The starting design is a 123-residue nanobody modeled against an antibiotic biosynthesis monooxygenase from Hyphomonadaceae. It lies across a helical stretch of the target and the neighboring strands, making most of its contacts through CDR3.

Target sequence: MIGVTAKLEIQDGKQEEFEAIAKELVAKVNANEEGCLMYQLFKTQNSKTSYVFMEQYNSIDAIITHGKTEYFQAAQQKLGGCLAGAPVIEMHDLIG

Starting design: EVQLVESGGGLVKPGGSLRLSCAASGFAISEVIMAWFRQAPGKEREFVSAILRSGSTKYARSVKGRFTISRDNAKNSLYLQMNSLRAEDTAVYYCAAQIYGTGIAKPQSMHYWGQGTLVTVSS

Co-folded model of the target and the binder:
């Protein structure tokens, strides 16, 4: 079991566009990826522009599969125009 | 368990050559973007080179023409051939993997890192 957090800073004024694209991605991941146990978008409290994807996969191969999906690659292209900087990625082991 | 283990660092005179290796385990390197970064004392970690899933290669301007990235998918290993070494190439060199994303020049977006191997270029 592997946890992933992807922290994103969004350009001010692009939040609605970002959320629309990201919500569609969340729905497709949850509907299609058996190896992805959790895939949810959170908006950081007390922030206008900070978000985090919280993800859980049963294996690294499930993460590779996620990155190769057509809908993820399409979403990444669309989301690139909304980002204020490079995503911060952290990998986590399941402890409990 | 994912591991990236660098080797091949050492002391070399200016104009010399070294070949770095990165042995990967826990995943197939052909399925991700593999990269080399380096960090000189007191400096931020900076991009050196990457090899994409397609086999296409990218280089930082400061190393283009002197360094060559390659991979051996059968051995699950990444390599960096470093020729015409200069004092400014002195750094700890890191192997990194990016499983998803397109920001190969940004260390904060890498999923996994090796422990690093020291390269010292000195007279």
């Amino acid at each position: 079991m592997i946890g992933v957090t992807a922290k994103l800073e969004i350009q001010d004024g692009k939040q609605e566009e970002f959320e629309a694209i990201a919500k569609e991605l969340v729905a497709k991941v949850n509907a299609n990826e058996e190896g992805c146990l959790m895939y949810q978008l959170f908006k950081t409290q007390n922030s206008k522009t900070s978000y985090v994807f919280m993800e859980q996969y049963n294996s690294i191969d499930a993460i590779i599969t996620h990155g190769k999906t057509e809908y993820f690659q399409a979403a990444q292209q669309k989301l690139g125009g909304c980002l204020a900087g490079a995503p911060v990625i952290e990998m986590h082991d399941l402890i409990g | 368990e994912v591991q990236l283990v660098e080797s091949g660092g050492g002391l070399v005179k200016p104009g010399g050559s070294l070949r770095l290796s990165c042995a990967a385990s826990g995943f197939a390197i052909s399925e991700v973007i593999m990269a080399w970064f380096r960090q000189a004392p007191g400096k931020e970690r900076e991009f050196v080179s990457a090899i994409l899933r397609s086999g296409s290669t990218k280089y930082a301007r400061s190393v283009k023409g002197r360094f060559t990235i390659s991979r051996d998918n059968a051995k699950n290993s990444l390599y960096l051939q470093m020729n015409s070494l200069r004092a400014e190439d002195t750094a700890v060199y890191y192997c990194a993997a990016q499983i998803y994303g397109t920001g190969i020049a940004k260390p904060q977006s890498m999923h996994y890192w090796g422990q690093g191997t020291l390269v010292t270029v000195s007279s």

Residues are numbered sequentially along each chain, not by an antibody scheme. All structures and binding outcomes here are computed predictions, and none has been tested by experiment.

On the helical side, the binder's V2, F27, V32 and I99 cover a nonpolar patch formed by the target's I60, I63 and I64, and binder E31 pairs with target K68. Binder Y100 sits among target I63, H66 and F72 and hydrogen-bonds to E55. Further along CDR3, K106, Q108, S109, H111 and Y112 follow the target from A86 to M91.

## Variant 1: position 31

The first change modeled in the binder is E to K at position 31, and it appears to impair binding severely. The glutamate rests against target I64 and forms a salt bridge with K68. Lysine would put a positive charge beside another, which may be why the binder can no longer be placed reliably.

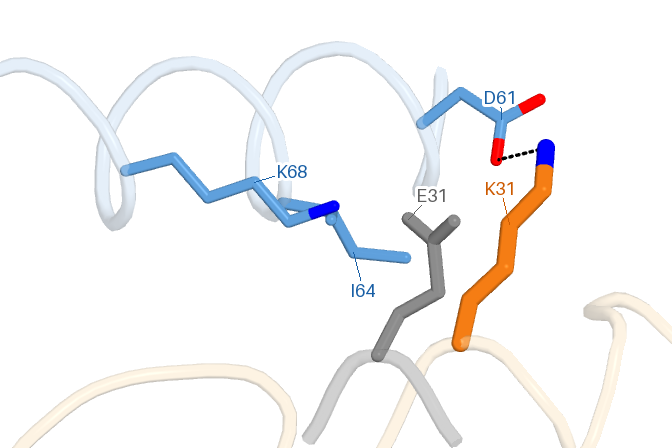
E to K at position 31, with the old side chain in gray, the new one in orange and target D61, I64 and K68 in blue. Throughout, dashed lines are the polar contacts of just the one model drawn; the text goes by what most predictions agree on, which may be fewer bonds.

## Variant 2: position 31

With E to M at position 31, the binder is predicted to grip the target far more loosely than the starting design does. No dependable binding arrangement emerges. Methionine is uncharged, so losing the salt bridge to target K68 seems costly even without added repulsion.

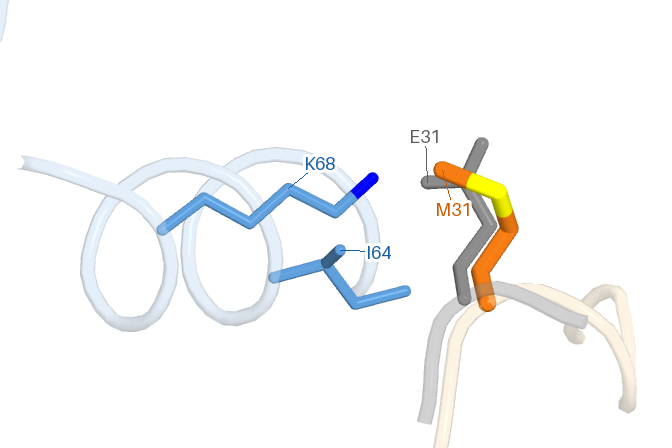
E to M at position 31, beside target I64 and K68.

## Variant 3: positions 100 and 112

Y to N at position 100 and Y to I at position 112 render the binder much less potent in predicted binding. Both rings go, one from the site around target H66 and F72, the other from I60 and M91. The modeled complex becomes uncertain, and either loss could be responsible.

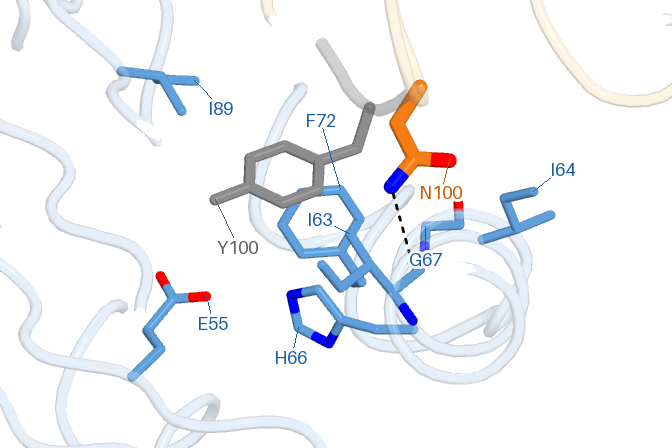
Y to N at position 100, among target residues including E55, I63, H66 and F72.

## Variant 4: position 111

Introducing H to S at position 111 increases predicted affinity. Histidine touches target I89 and M91, whereas serine reaches only M91. Elsewhere, binder I104 settles against target A86 and P87, and binder G101 loses a backbone hydrogen bond to target Q76. The smaller side chain may let the loop reseat. This variant becomes the best design so far, and the next changes are made on it.

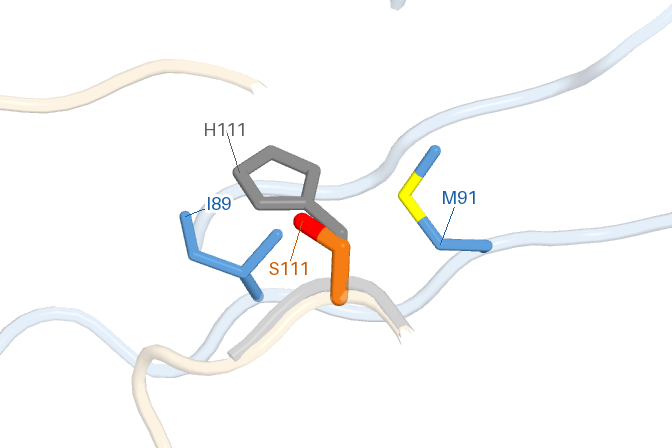
H to S at position 111, beside target I89 and M91.

## Variant 5: positions 100 and 109

For the variant with Y to K at position 100 and S to L at position 109, the interface is predicted to bind far worse. Its geometry is unresolved. Lysine could in principle pair with target E55, but it lacks the ring that fits against V4, I63, H66 and F72. Leucine also cannot make serine's hydrogen bond to the backbone of target P87.

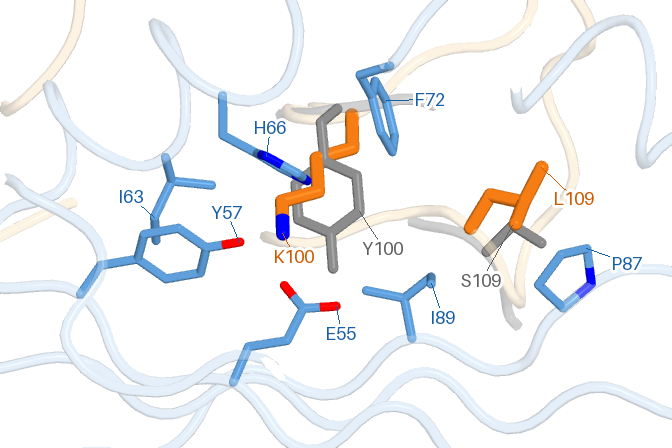
Y to K at position 100 and S to L at position 109, laid onto the earlier design's pose near target E55, F72 and P87.

## Variant 6: position 112

Here the modeled change is Y to H at position 112, and it appears to weaken binding greatly. Tyrosine spans target I60 and M91, while histidine keeps only M91. The binder's Y100 also loses contact with target I63, and its T102 with target Q76. The smaller, more polar ring seems unable to bridge helix and strand.

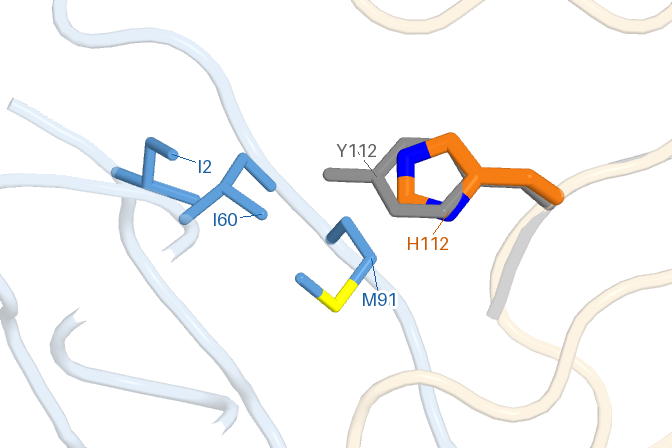
Y to H at position 112, with target I2, I60 and M91.

## Variant 7: positions 53, 104 and 111

Once R to K at position 53, I to R at position 104 and S to I at position 111 are made, the expected grip is far looser than in the best design so far. Arginine brings charge to a nonpolar contact with target A86 and P87, and isoleucine adds branching beside M91. Without a trustworthy model of the complex, the cause stays open.

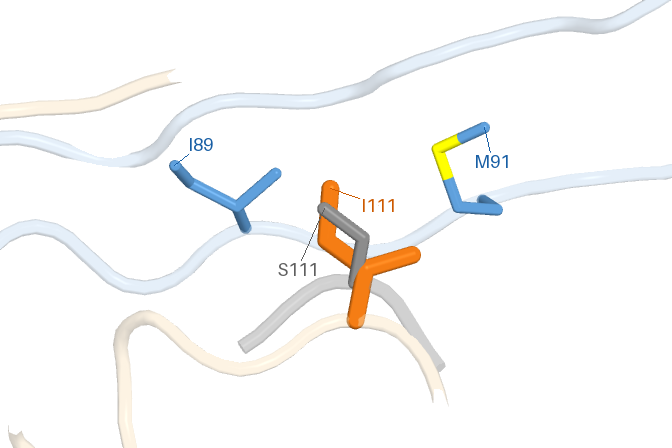
S to I at position 111, beside target I89 and M91.

## Variant 8: positions 31, 108 and 109

E to D at position 31, Q to E at position 108 and S to T at position 109 make the design a less potent binder in the prediction. Binder D31 and E108 keep their predecessors' contacts. Threonine leans on target P87 without serine's hydrogen bond, and binder I104 loses touch with that proline. These losses may contribute, as may the new charge at position 108.

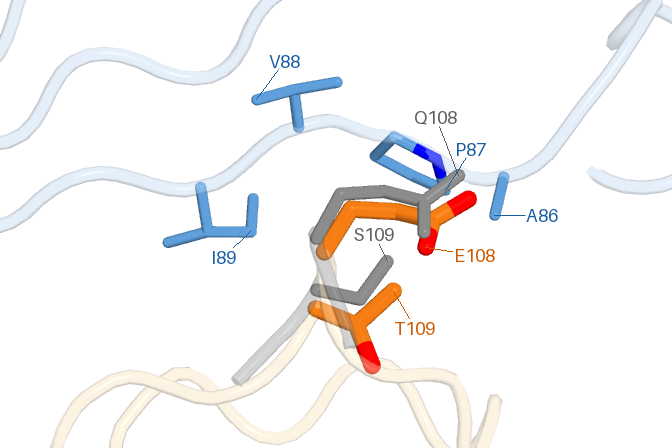
Q to E at position 108 and S to T at position 109, along target A86 to I89.

## Variant 9: position 100

Introducing Y to S at position 100 sharply decreases computed affinity, and the binder finds no convincing placement. Serine retains a hydroxyl but is probably too short to reach target E55 or fill the space between V4, I63, H66 and F72. Made alone, this change points directly to the tyrosine's importance.

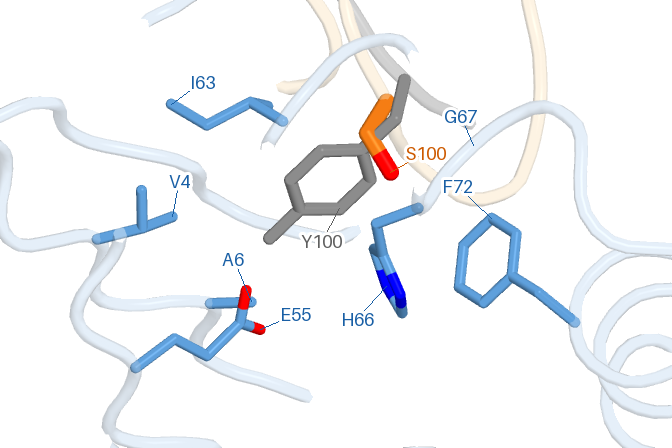
Y to S at position 100, among target residues including V4, E55, H66 and F72.

## Variant 10: positions 31 and 111

With E to Y at position 31 and S to L at position 111, the modeled interface binds much worse. The binder's orientation is uncertain. Removing the charge that faces target K68 fits the earlier results at position 31, although leucine beside target M91 may add its own cost.

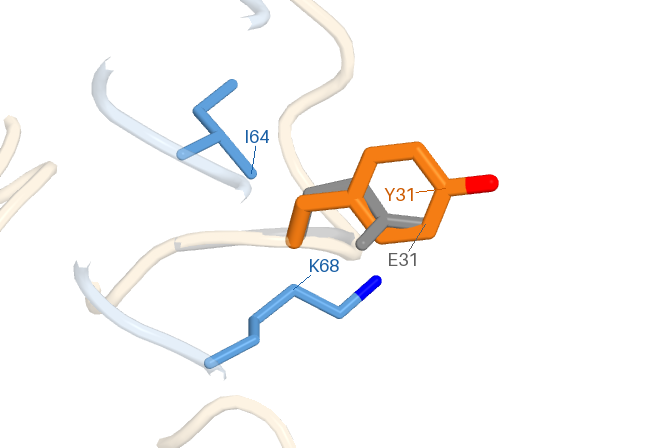
E to Y at position 31, laid onto the earlier design's pose beside target I64 and K68.

## Variant 11: positions 53, 106 and 109

This model combines R to I at position 53, K to S at position 106 and S to K at position 109, and binding appears badly impaired. Binder position 53 loses its faint contact, S106 only grazes target A86, and K109 lacks the hydrogen bond to target P87. Binder I104 also leaves both of those target residues, suggesting that CDR3 loosens along this loop.

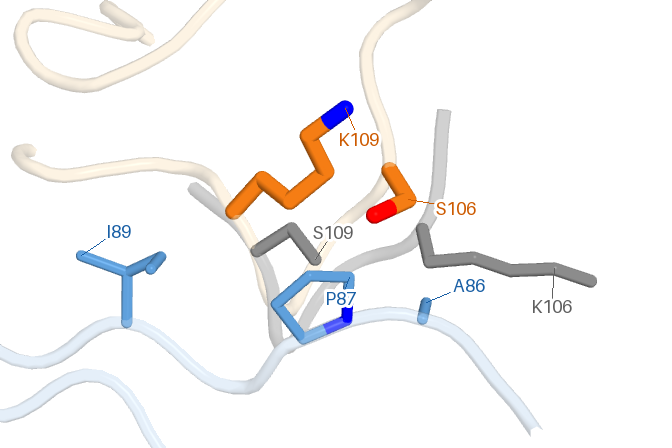
S to K at position 109 and K to S at position 106, near target A86, P87 and I89.

## Variant 12: position 108

After Q to Y at position 108, the binder is expected to hold far more weakly than the best design so far. Glutamine lies against target A86 and V88 while its backbone hydrogen-bonds to that of I89. A bulky ring may disturb this close approach, though the variant yields no reliable structure to confirm it.

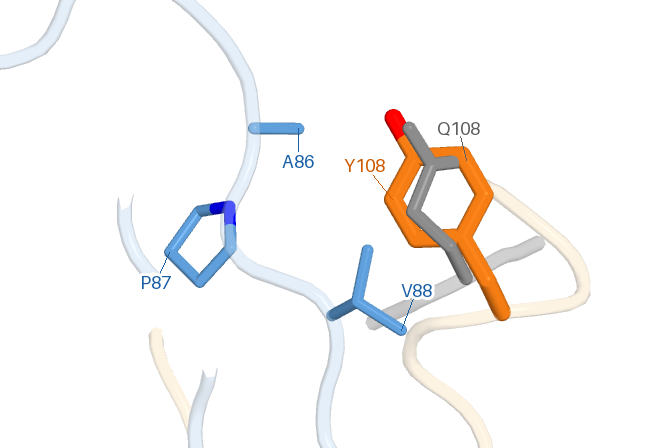
Q to Y at position 108, beside target A86, P87 and V88.

## Variant 13: positions 27, 109 and 111

F to H at position 27, S to L at position 109 and S to T at position 111 leave predicted binding much less potent. No clear docking emerges. The phenylalanine only brushes target I60 and I64, so losing the hydrogen bond from position 109 to target P87 is a plausible cause, but it is not isolated.

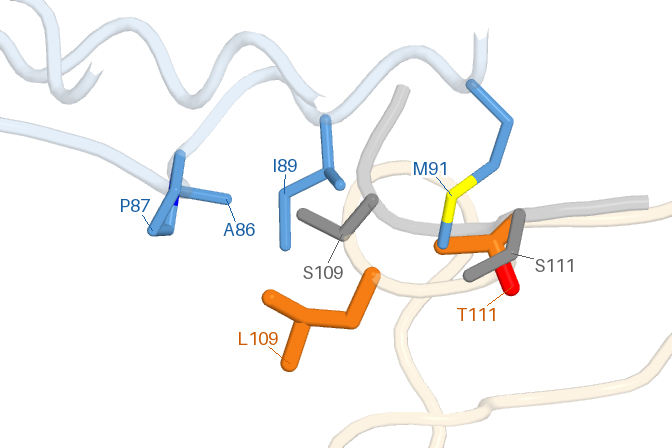
S to L at position 109 and S to T at position 111, near target P87, I89 and M91.

## Variant 14: positions 27, 109 and 112

Introducing F to G at position 27, S to T at position 109 and Y to P at position 112 greatly lowers predicted affinity. Proline removes the ring spanning target I60 and M91 and constrains the backbone, while glycine may loosen CDR1. The complex is too uncertain to separate these effects from that of threonine.

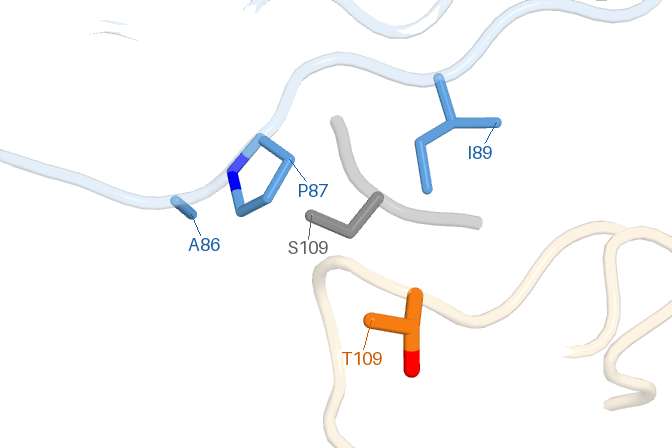
S to T at position 109, near target A86, P87 and I89.

## Variant 15: positions 108 and 109

For Q to L at position 108 with S to E at position 109, the computed interface binds far worse. Leucine keeps the backbone bond to target I89 but loses A86. Glutamate touches target A86 and P87 yet cannot donate serine's hydrogen bond. Binder I104 loses both of those residues, perhaps crowded out by the longer side chain.

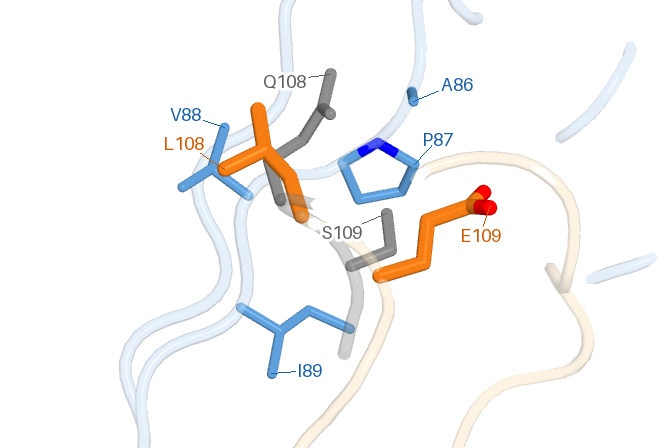
Q to L at position 108 and S to E at position 109, along target A86 to I89.

## Variant 16: position 112

The change modeled here is Y to R at position 112, which appears to damage binding heavily. The binder has no well-defined seat. As with histidine, a more polar side chain seems a poor match for the nonpolar surface of target I60 and M91.

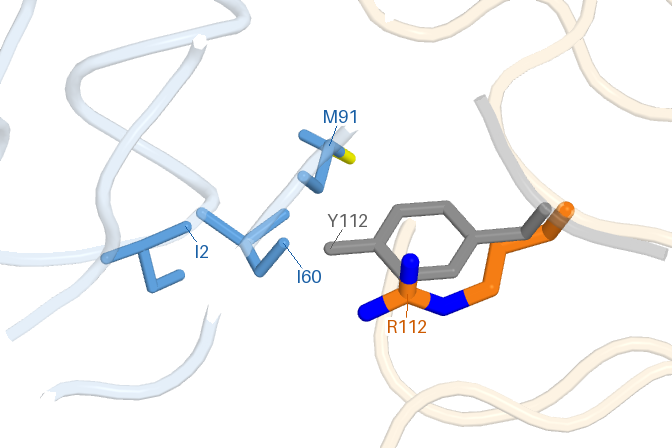
Y to R at position 112, with target I2, I60 and M91.

## Variant 17: positions 53 and 103

Once R to D at position 53 and G to F at position 103 are made, the binder is predicted to grip more tightly than the best design so far. Arginine only skims target G67 and Q73, whereas aspartate forms a salt bridge with K68, which also gains a backbone hydrogen bond with binder E31.

Binder F103 makes no lasting contact, and some interactions lapse, including the hydrogen bond from binder Y100 to target E55. The new charge pair is a likely explanation, but phenylalanine could act through loop shape. Both changes are carried forward.

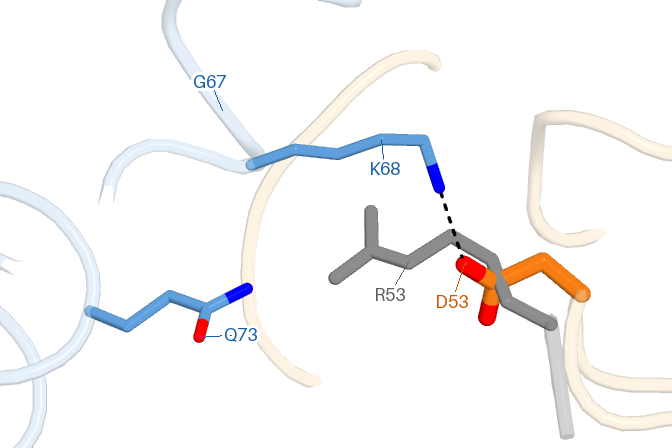
R to D at position 53, with target G67, K68 and Q73.

## Variant 18: positions 108 and 109

Q to I at position 108 and S to V at position 109 render the design a far less potent binder in the model. Isoleucine still touches target V88 but loses A86 and the backbone bond to I89, and valine has no stable contact. Binder I104 and K106 also lose their hold on the target loop. New contacts from binder Y100 to target G67 and I89 apparently cannot compensate.

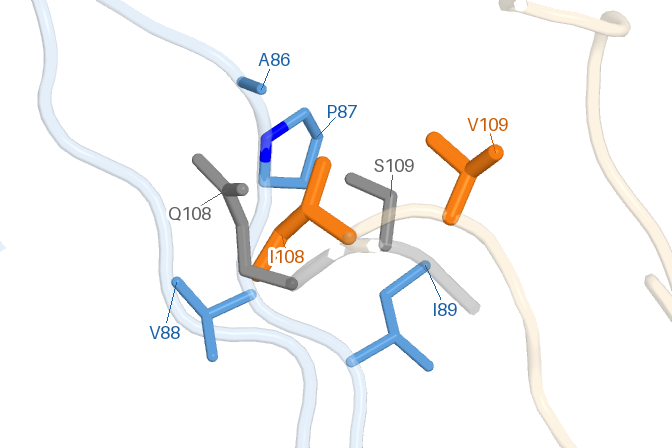
Q to I at position 108 and S to V at position 109, along target A86 to I89.

## Variant 19: positions 33, 99 and 111

Introducing I to D at position 33, I to L at position 99 and S to H at position 111 raises predicted affinity, and all three are kept. Aspartate has no persistent target contact, leucine covers target I60 and I63 as isoleucine does, and histidine regains I89 alongside M91. Binder Y100 recovers its hydrogen bond to target E55, and binder V2 meets target I60.

Serine outperforms histidine in variant 4, so either the preference at position 111 depends on its surroundings or the other changes outweigh a cost. The contacts do not settle which.

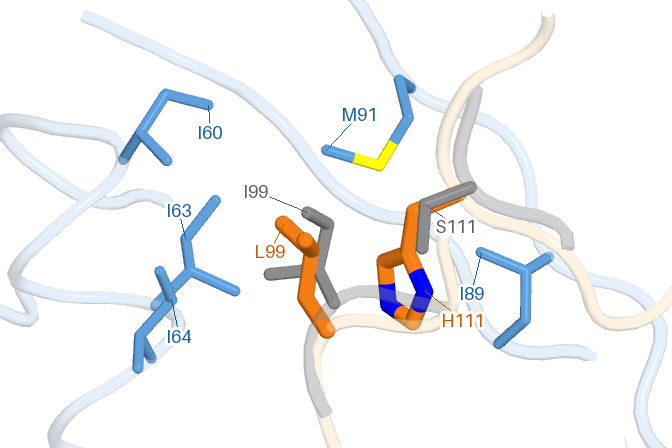
I to L at position 99 and S to H at position 111, with target I60, I63, I64, I89 and M91.

## What the target wants from a binder

Variant 19 is the best design overall, with a confidently modeled interface and far better predicted binding than the start. It differs from the start by carrying D33, D53, L99 and F103.

Final design: EVQLVESGGGLVKPGGSLRLSCAASGFAISEVDMAWFRQAPGKEREFVSAILDSGSTKYARSVKGRFTISRDNAKNSLYLQMNSLRAEDTAVYYCAAQLYGTFIAKPQSMHYWGQGTLVTVSS

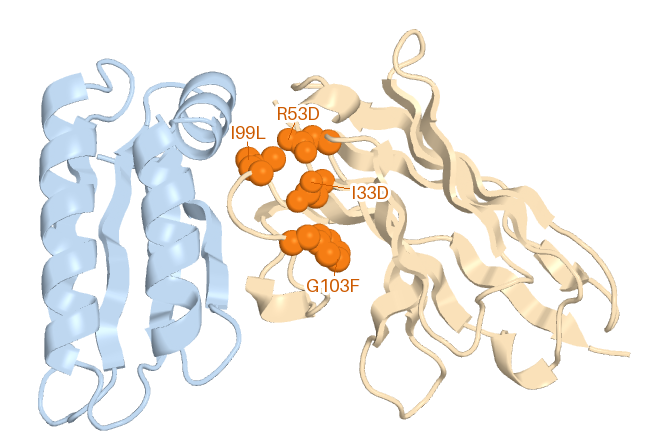
The whole final complex, with the target in pale blue, the binder in pale orange and side chains that differ from the start as orange spheres.

The predictions favor tyrosine at binder position 100, filling the site around target E55, I63, H66 and F72, and at position 112, spanning target I60 and M91. Nonpolar binder residues at 2, 32 and 99 cover the target's helical isoleucines. Near target K68, acidic side chains are favored: glutamate at binder position 31 and, with less direct evidence, aspartate at 53.

Along target A86 to I89, the favored binder pair is Q108, bonded backbone to backbone with the strand, and S109, whose small hydroxyl side chain reaches the backbone of target P87. Binder position 111 accommodates serine or histidine. The predictions disfavor replacing either tyrosine, removing the negative charge at 31 or placing a bulky ring at 108. Every variant with a larger residue at 109 also fares worse, though always in company with other changes.